Changing a nanobody against an HTH cro/C1-type domain

The target is an HTH cro/C1-type domain-containing protein from Actinomycetota: MAKSTKVVGLDWLYRKMDEHEYSSLQAVAEACDLNRGNLYRYFTFETRPSIEVLPKLCSGLNASPLEVLTALGIQFD

The starting nanobody, numbered sequentially and not by an antibody scheme: DVQLVESGGGLVQPGGSLRLSCAYSGSDLRNAGYDWYRQAPGKERELVAGISSKRSTGADSTNYADSVKGRFTISRDSAKNTVYLQMNSLKPEDTAVYYCNALWELYRVAGMYWGQGTQVTVSS

Predicted starting complex, target first:
């Protein structure tokens, strides 16, 4: 009946934070060497990050490029 | 209830300086981080500078867009509930509406607040 949806956006980010024991968005931002406000805007889909942000997210969150792009709302068909 | 009020904008010649202020109020902002964004006509709002406290040291952590590094300085006076943006060596491309922004976070709940903006115009 209801389709299972992928975890994306802030929900995905909070799950990754639990995996890495990051206590806050500020801690994630520091780990990824990103601005905390922009991090929030990326995962609330208010703005799209530049391609140069992707390696930082992958490294800081130990996630694959595909996983990160999916979390940012990019659909692969 | 949260309020952010920007001030200090105006018209300035290239090479000049301005200091923007962002006065904030509201109990939910005690642990917020603060950013300055700017938006020129027809462009997306872009990060200029941000300031927050490092958890490990309690010292302020700052970051800057490449286009303003070395010219702009963000700072904070917590006793006055005010964040500042000192803008030196201003260029015509710095012309924009500048917005103060606060991001608070508590127990996996976050919210972002914007001020009304202050116009900065750099023109000869």
């Amino acid at each position: 009946m209801a389709k299972s949806t992928k975890v994306v956006g802030l929900d995905w980010l909070y799950r990754k934070m639990d995996e890495h024991e990051y206590s806050s968005l500020q801690a994630v931002a520091e780990a990824c060497d990103l601005n905390r406000g922009n991090l929030y805007r990326y995962f609330t889909f208010e703005t799209r990050p530049s391609i140069e942000v992707l390696p930082k997210l992958c490294s800081g969150l130990n996630a694959s490029p595909l996983e990160v792009l999916t979390a940012l709302g990019i659909q692969f068909d | 209830d949260v309020q952010l009020v920007e001030s200090g904008g105006g018209l300035v010649q290239p090479g000049g300086s301005l200091r923007l202020s962002c006065a904030y109020s509201g109990s939910d902002l005690r642990n917020a981080g603060y950013d300055w964004y700017r938006q020129a006509p027809g462009k997306e709002r872009e990060l200029v500078a941000g300031i927050s406290s490092k958890r490990s040291t309690g010292a302020d952590s700052t970051n800057y867009a490449d286009s303003v590094k070395g010219r702009f300085t963000i700072s904070r006076d917590s006793a006055k509930n005010t964040v500042y943006l000192q803008m030196n060596s201003l260029k015509p491309e710095d012309t924009a509406v500048y917005y103060c922004n606060a991001l608070w976070e508590l127990y996996r709940v976050a919210g972002m607040y914007w001020g009304q903006g202050t116009q900065v115009t750099v023109s000869s």

Every structure and binding verdict here comes from a computed prediction of the interface, not from measurement.

1. The binder's S52, in CDR2, hydrogen-bonds to Q26 on a target helix. What does S52->Q do? Prediction: The variant ranks better and becomes the current lead. Q52 rests against target Q26 without the old hydrogen bond, and the binder's G33 loses its backbone hydrogen bond to target R36. The longer side chain may cover enough extra surface to outweigh both losses.

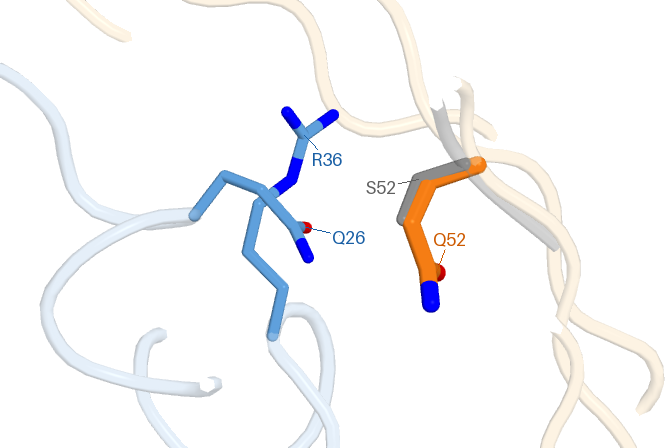
S52->Q beside target Q26 and R36, with the old side chain gray, the new one orange and target residues blue. These views use one predicted model apiece and draw its polar contacts as dashes; the description keeps to bonds found in a majority of the models.

2. In the binder, G33 of CDR1 now only grazes target R36, while E105 of CDR3 lies against target S24 and L25 and hydrogen-bonds to the L25 backbone. How do G33->P and E105->Q fare together? Prediction: They rank far worse, and no reliable docking emerges. Proline restricts the backbone and glutamine removes a negative charge, but this pair cannot tell us which matters.

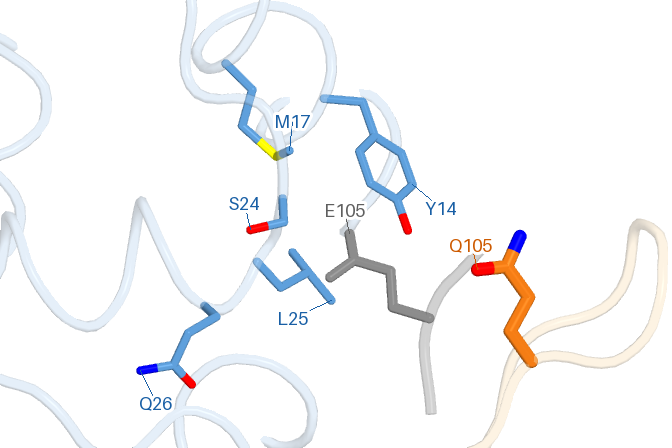
E105->Q with target Y14, M17, S24, L25 and Q26.

3. The binder's R108, in CDR3, lies across target Y14 and M17 and forms a salt bridge with target D18. What follows from R108->Y? Prediction: The effect is strongly negative, and the binder's placement becomes uncertain. Tyrosine cannot form a salt bridge, and this lead may depend on that pairing to hold its loop against the helix.

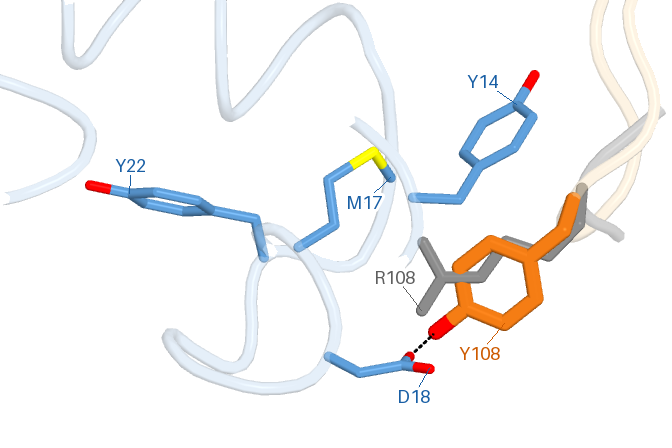
R108->Y with target Y14, M17, D18 and Y22.

4. The binder's D35, in CDR1, hydrogen-bonds to N35 in a target loop. What happens with D35->K? Prediction: This variant ranks far lower, with no dependable binding arrangement. A short hydrogen-bond acceptor has become a long, positive side chain, which probably fits poorly against N35 and may be repelled by the neighbouring target R36.

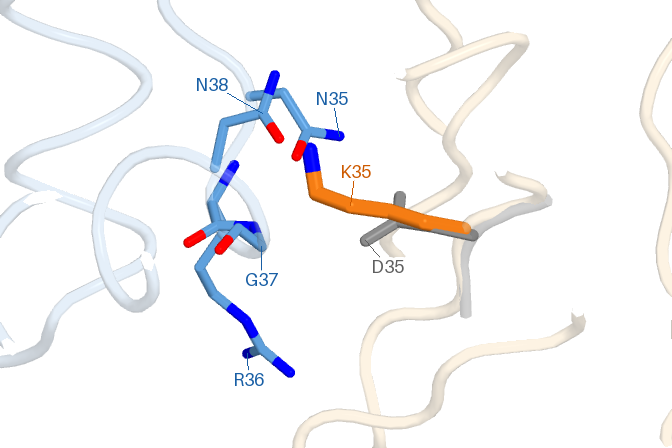
D35->K with target N35, R36, G37 and N38.

5. Return to the binder's G33 and its slight contact with target R36. What does G33->P do alone? Prediction: It ranks far worse, leaving the complex poorly defined. Proline is therefore enough to cause a large drop without the change at binder position 105. Glycine may matter here for its small size or for the backbone shapes it allows.

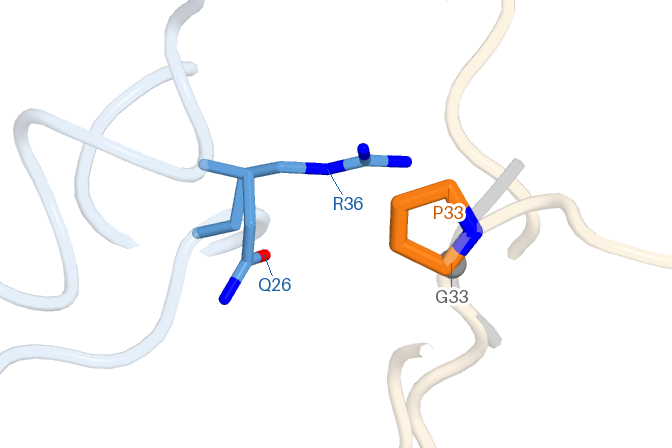
G33->P near target Q26 and R36.

6. The binder's D35 hydrogen-bonds to target N35. In CDR3, L103 sits against target R36 and Y40 and makes a backbone hydrogen bond to R36, while V109 brushes target Y14. Where do D35->H, L103->E and V109->T leave the design? Prediction: It ranks much lower, and its docking is unresolved. Disturbing a hydrogen bond and putting charge into a hydrophobic contact are both plausible causes, but no change is isolated.

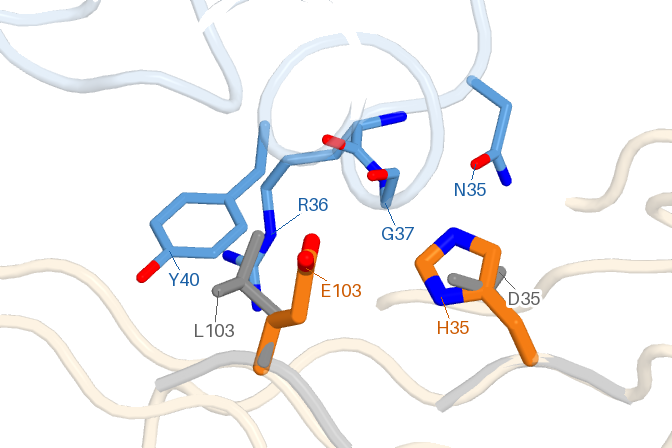
L103->E and D35->H with target N35, R36, G37 and Y40.

7. The binder's K54, in CDR2, makes no consistent contact with the target. Does reversing its charge with K54->D matter? Prediction: The effect is positive, and this variant becomes the current lead. D54 has no lasting contact either, but the binder's R108 gains a hydrogen bond to the backbone of target S23. The benefit seems indirect, perhaps through a shift in loop position or overall charge.

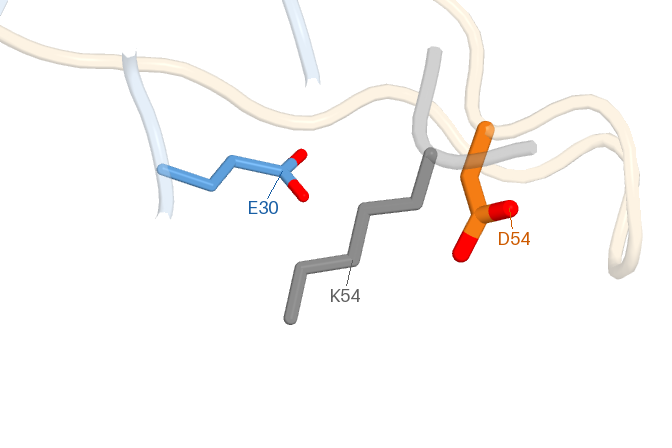
K54->D with target E30.

8. In the current lead, the binder's R108 contacts target Y14 and M17, pairs with D18 and hydrogen-bonds to the backbones of target Y22 and S23. How does R108->Y fare in this setting? Prediction: The variant ranks far lower, without a trustworthy placement on the target. Arginine's charged tip serves several polar partners here, and one tyrosine hydroxyl is unlikely to replace them all.

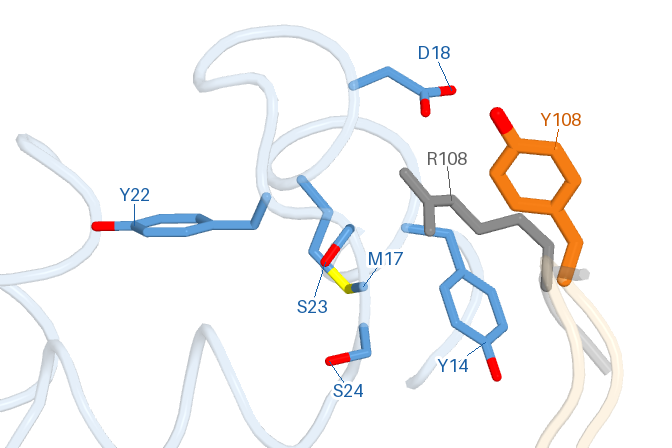
R108->Y with target Y14, M17, D18, Y22, S23 and S24.

9. Next to the binder's R108, with its salt bridge, backbone bonds and packing, V109 just reaches target Y14. What comes of combining R108->Y with V109->L? Prediction: The pair ranks far worse than the current lead. Y108 meets target Y14 and hydrogen-bonds to D18, but the M17 contact and the backbone bonds are gone. L109 still only skims Y14, so it apparently offers little compensation.

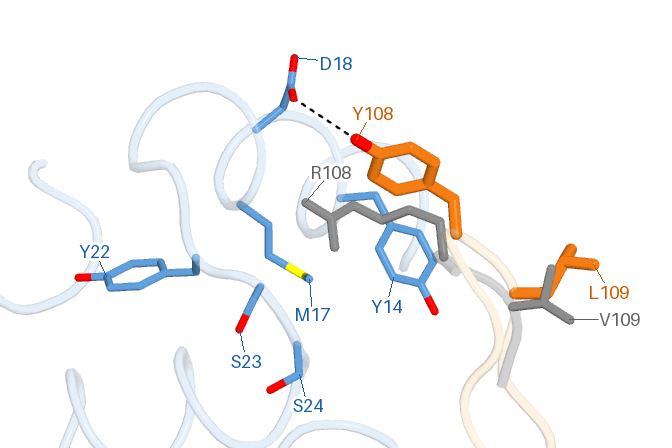
R108->Y and V109->L with target Y14, M17, D18, Y22, S23 and S24.

10. The binder's L103 uses its side chain against target R36 and Y40 and its backbone for a hydrogen bond to R36. What is the effect of L103->P? Prediction: It is strongly negative, and no convincing complex forms in the model. Proline has less reach than leucine and constrains the backbone, so it could disturb both the packing and the hydrogen bond.

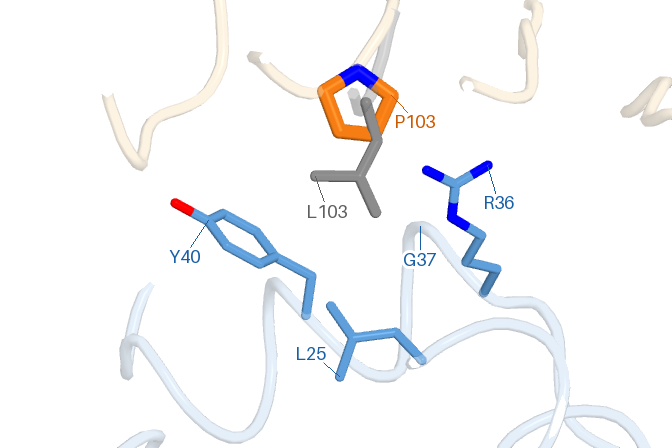
L103->P with target L25, R36, G37 and Y40.

11. Consider the same binder leucine, set against target R36 and Y40. How does its isomer do, in L103->I? Prediction: Isoleucine ranks far lower, and the binding position is again in doubt. It is just as large and similarly hydrophobic, but branches closer to the backbone. This suggests that the site selects for leucine's shape as well as its nonpolar character.

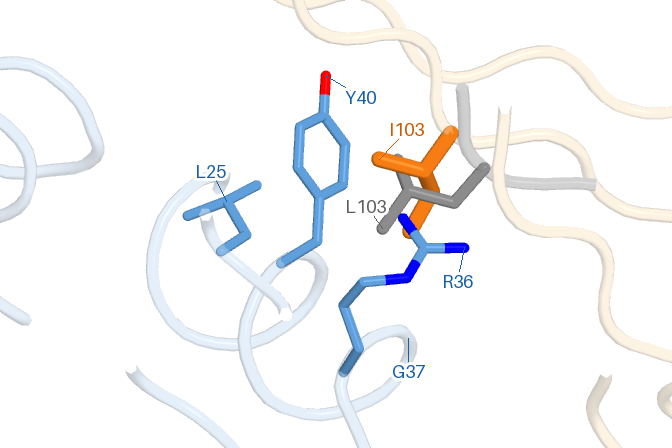
L103->I with target L25, R36, G37 and Y40.

12. The binder's Y107 has no regular target partner, whereas R108 engages target Y14, M17, D18, Y22 and S23. What if they trade places, through Y107->R and R108->Y? Prediction: The ranking is about level, and the current lead stays. Y108 lies against target Y14, M17 and D18 and hydrogen-bonds to D18. The binder's E105 gains a salt bridge to target R36 and a hydrogen bond to the Q26 backbone. Comparison with variant 8 shows that R107 offsets the cost of tyrosine. It finds no stable partner itself, so it may act through the loop's shape or charge.

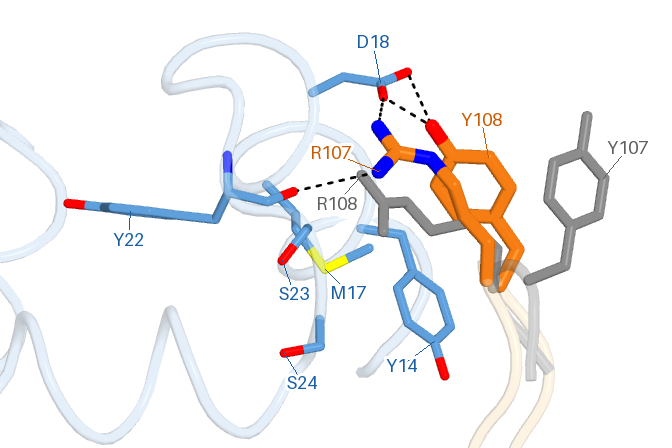
R108->Y and Y107->R with target Y14, M17, D18, Y22, S23 and S24.

13. The binder's A59, in CDR2, has no persistent target contact, R108 holds the patch around target D18, and G111 lightly touches target Y40. How do A59->N, R108->Y and G111->L rank together? Prediction: Far worse than the current lead. N59 finds no firm partner, L111 contacts target S4, and Y108 sits against target Y14 and D18, hydrogen-bonding to D18. As in variant 9, the M17 contact is missing, which may mean the ring is poorly seated.

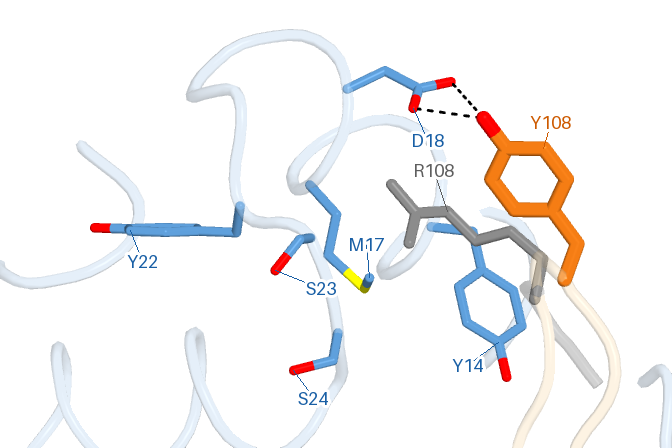
R108->Y with target Y14, M17, D18, Y22, S23 and S24.

14. The binder's R55, in CDR2, hydrogen-bonds to target S23 in the starting design but has no sustained contact in the current lead. What does R55->G bring? Prediction: The variant ranks higher and takes over as the current lead. G55 makes no regular contact, yet the binder's framework T62 now settles against target D33 and L34. A smaller, more flexible residue may let this stretch approach the target loop.

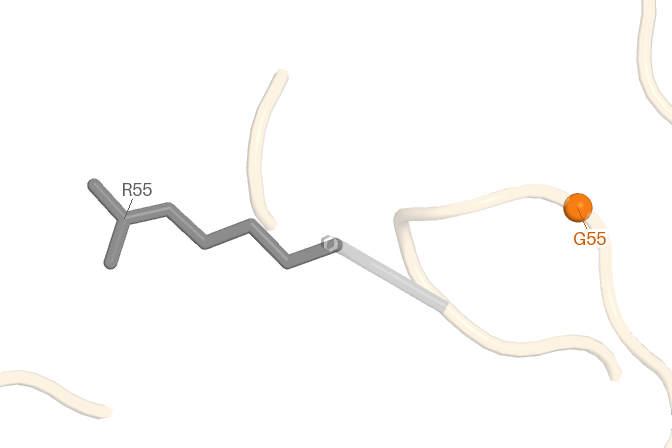
R55->G, with no target residue near enough to be drawn.

15. Neither D28 in the binder's CDR1 nor A59 in CDR2 keeps a target contact, while R108 still engages target Y14, M17, D18, Y22 and S23. What is the result of D28->I, A59->N and R108->Y? Prediction: The combination ranks better, and all three changes enter the current lead. I28 has no stable partner, but N59 hydrogen-bonds to target D33. Y108 covers both target Y14 and M17, as in variant 12, and hydrogen-bonds to D18. The earlier R55->G may have brought N59 within reach, and fuller packing may help the tyrosine, though no single change can take the credit.

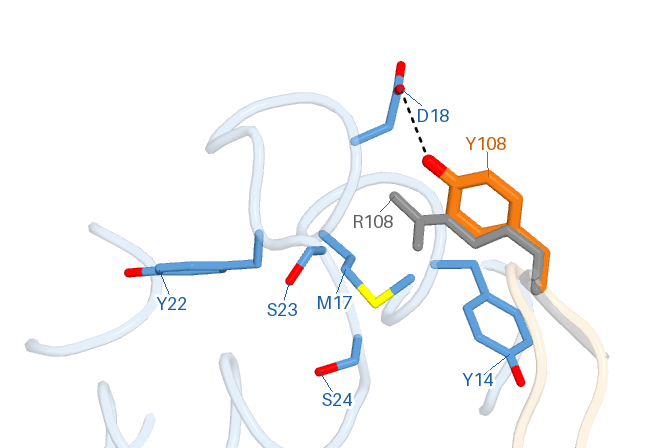
R108->Y with target Y14, M17, D18, Y22, S23 and S24.

16. The binder's G33 remains in marginal contact with target R36. What difference does one methyl group make, in G33->A? Prediction: The effect is strongly negative, and the model cannot place the binder with confidence. So light a contact does not explain the drop. With both alanine and proline faring badly, the likely requirement is glycine's backbone freedom or its lack of a side chain.

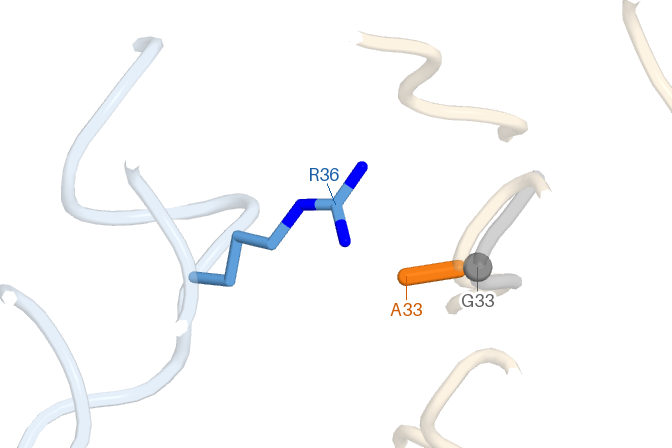
G33->A beside target R36.

17. The binder's Y107 now brushes target Y14 and M17. What happens when Y107->F removes its hydroxyl? Prediction: The ranking is essentially unchanged, so the current lead keeps tyrosine. F107 makes the same faint contacts, which suggests that the hydroxyl contributes little at this edge of the interface.

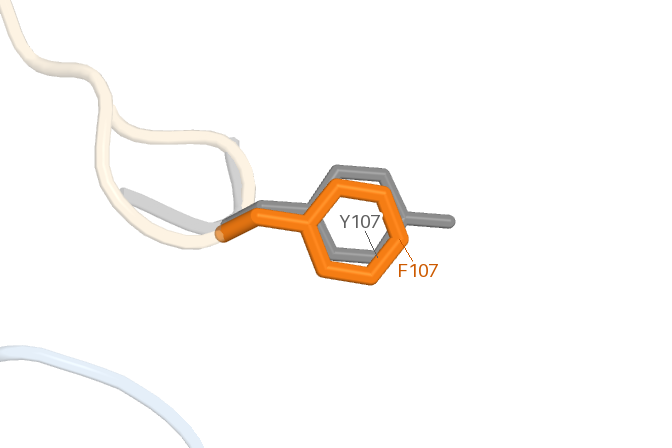
Y107->F, with no target residue close enough to appear.

18. The binder's A32, in CDR1, grazes target R36, and L103 retains its backbone bond to R36 and its packing against R36 and Y40. How does the design respond to A32->K with L103->V? Prediction: It ranks much lower, with no well-defined docking. Valine branches near the backbone, as isoleucine does, and lysine brings positive charge near target R36. Either could be responsible.

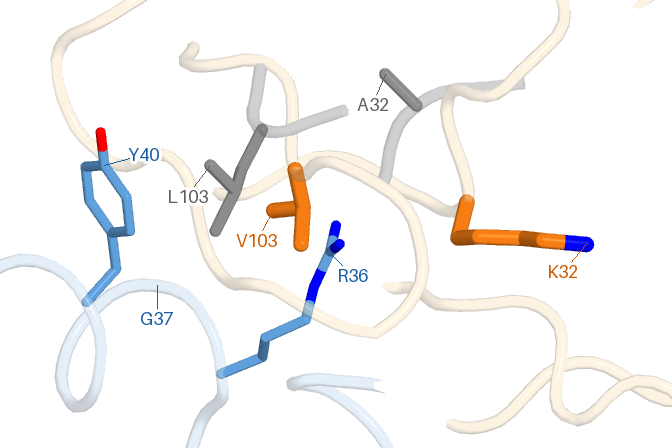
L103->V and A32->K with target R36, G37 and Y40.

19. In the binder's CDR3, V109 skims target Y14 and G111 has no enduring target contact. What do V109->L and G111->L do together? Prediction: The variant ranks higher and becomes the current lead. L109 still only grazes Y14, and L111 has no consistent partner, so the contacts do not explain the gain. The leucines may support the loop's own shape. Each appeared earlier in a variant that ranked far worse, but alongside R108->Y in a lead that tolerated that change poorly.

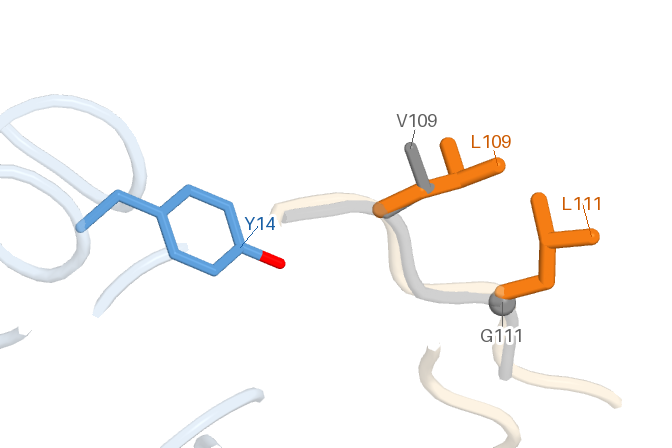
V109->L and G111->L with target Y14.

The best design overall is variant 19, which carries D28->I, S52->Q, K54->D, R55->G, A59->N, R108->Y, V109->L and G111->L. It ranks far better than the start, and its interface is predicted with confidence.

Its sequence: DVQLVESGGGLVQPGGSLRLSCAYSGSILRNAGYDWYRQAPGKERELVAGIQSDGSTGNDSTNYADSVKGRFTISRDSAKNTVYLQMNSLKPEDTAVYYCNALWELYYLALMYWGQGTQVTVSS

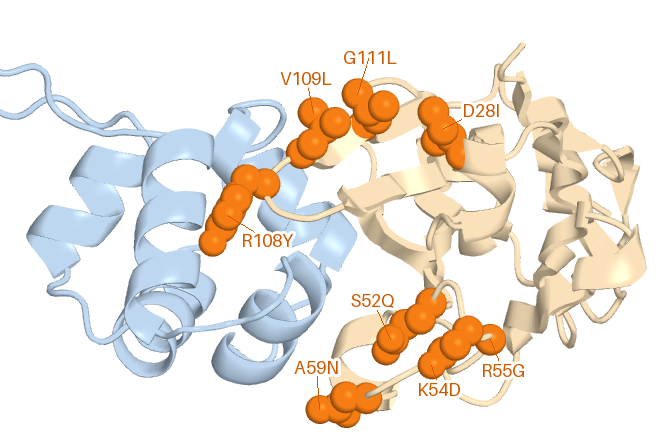
The whole final complex, with the target pale blue, the binder pale orange and side chains that differ from the start as orange spheres.

What does this target want from a binder? At its helical R36, Y40 and R41, the predictions favor close, well-shaped packing. That means leucine at binder position 103, supported in the model by the binder's A110, M112, W114 and Y37, the last also hydrogen-bonding to target N38. The binder's acidic E105 pairs with target R36 and bonds to the L25 and Q26 backbones, though it is never changed alone. Glutamine is preferred to serine at binder position 52, against target Q26.

Along the target loop from D33 to N35, the predictions favor compact polar partners. The binder's D35 and N63 hydrogen-bond to target N35, its N59 bonds to target D33, and its T62 and L47 add packing. Elsewhere, the binder's E44 meets target T47 and R48. Aspartate at binder position 54 and glycine at 55 appear to help indirectly.

At target Y14, M17 and D18, the predictions favor a residue at binder position 108 that both covers the nonpolar surface and bonds to the acid. Arginine does this, whereas tyrosine holds up only in certain backgrounds, where it also reaches M17.

The predictions argue against replacing the binder's G33 with alanine or proline, its D35 with lysine, or its L103 with proline or even isoleucine. Variants with glutamate or valine at 103, or histidine at 35, also rank far lower, although other changes accompany them.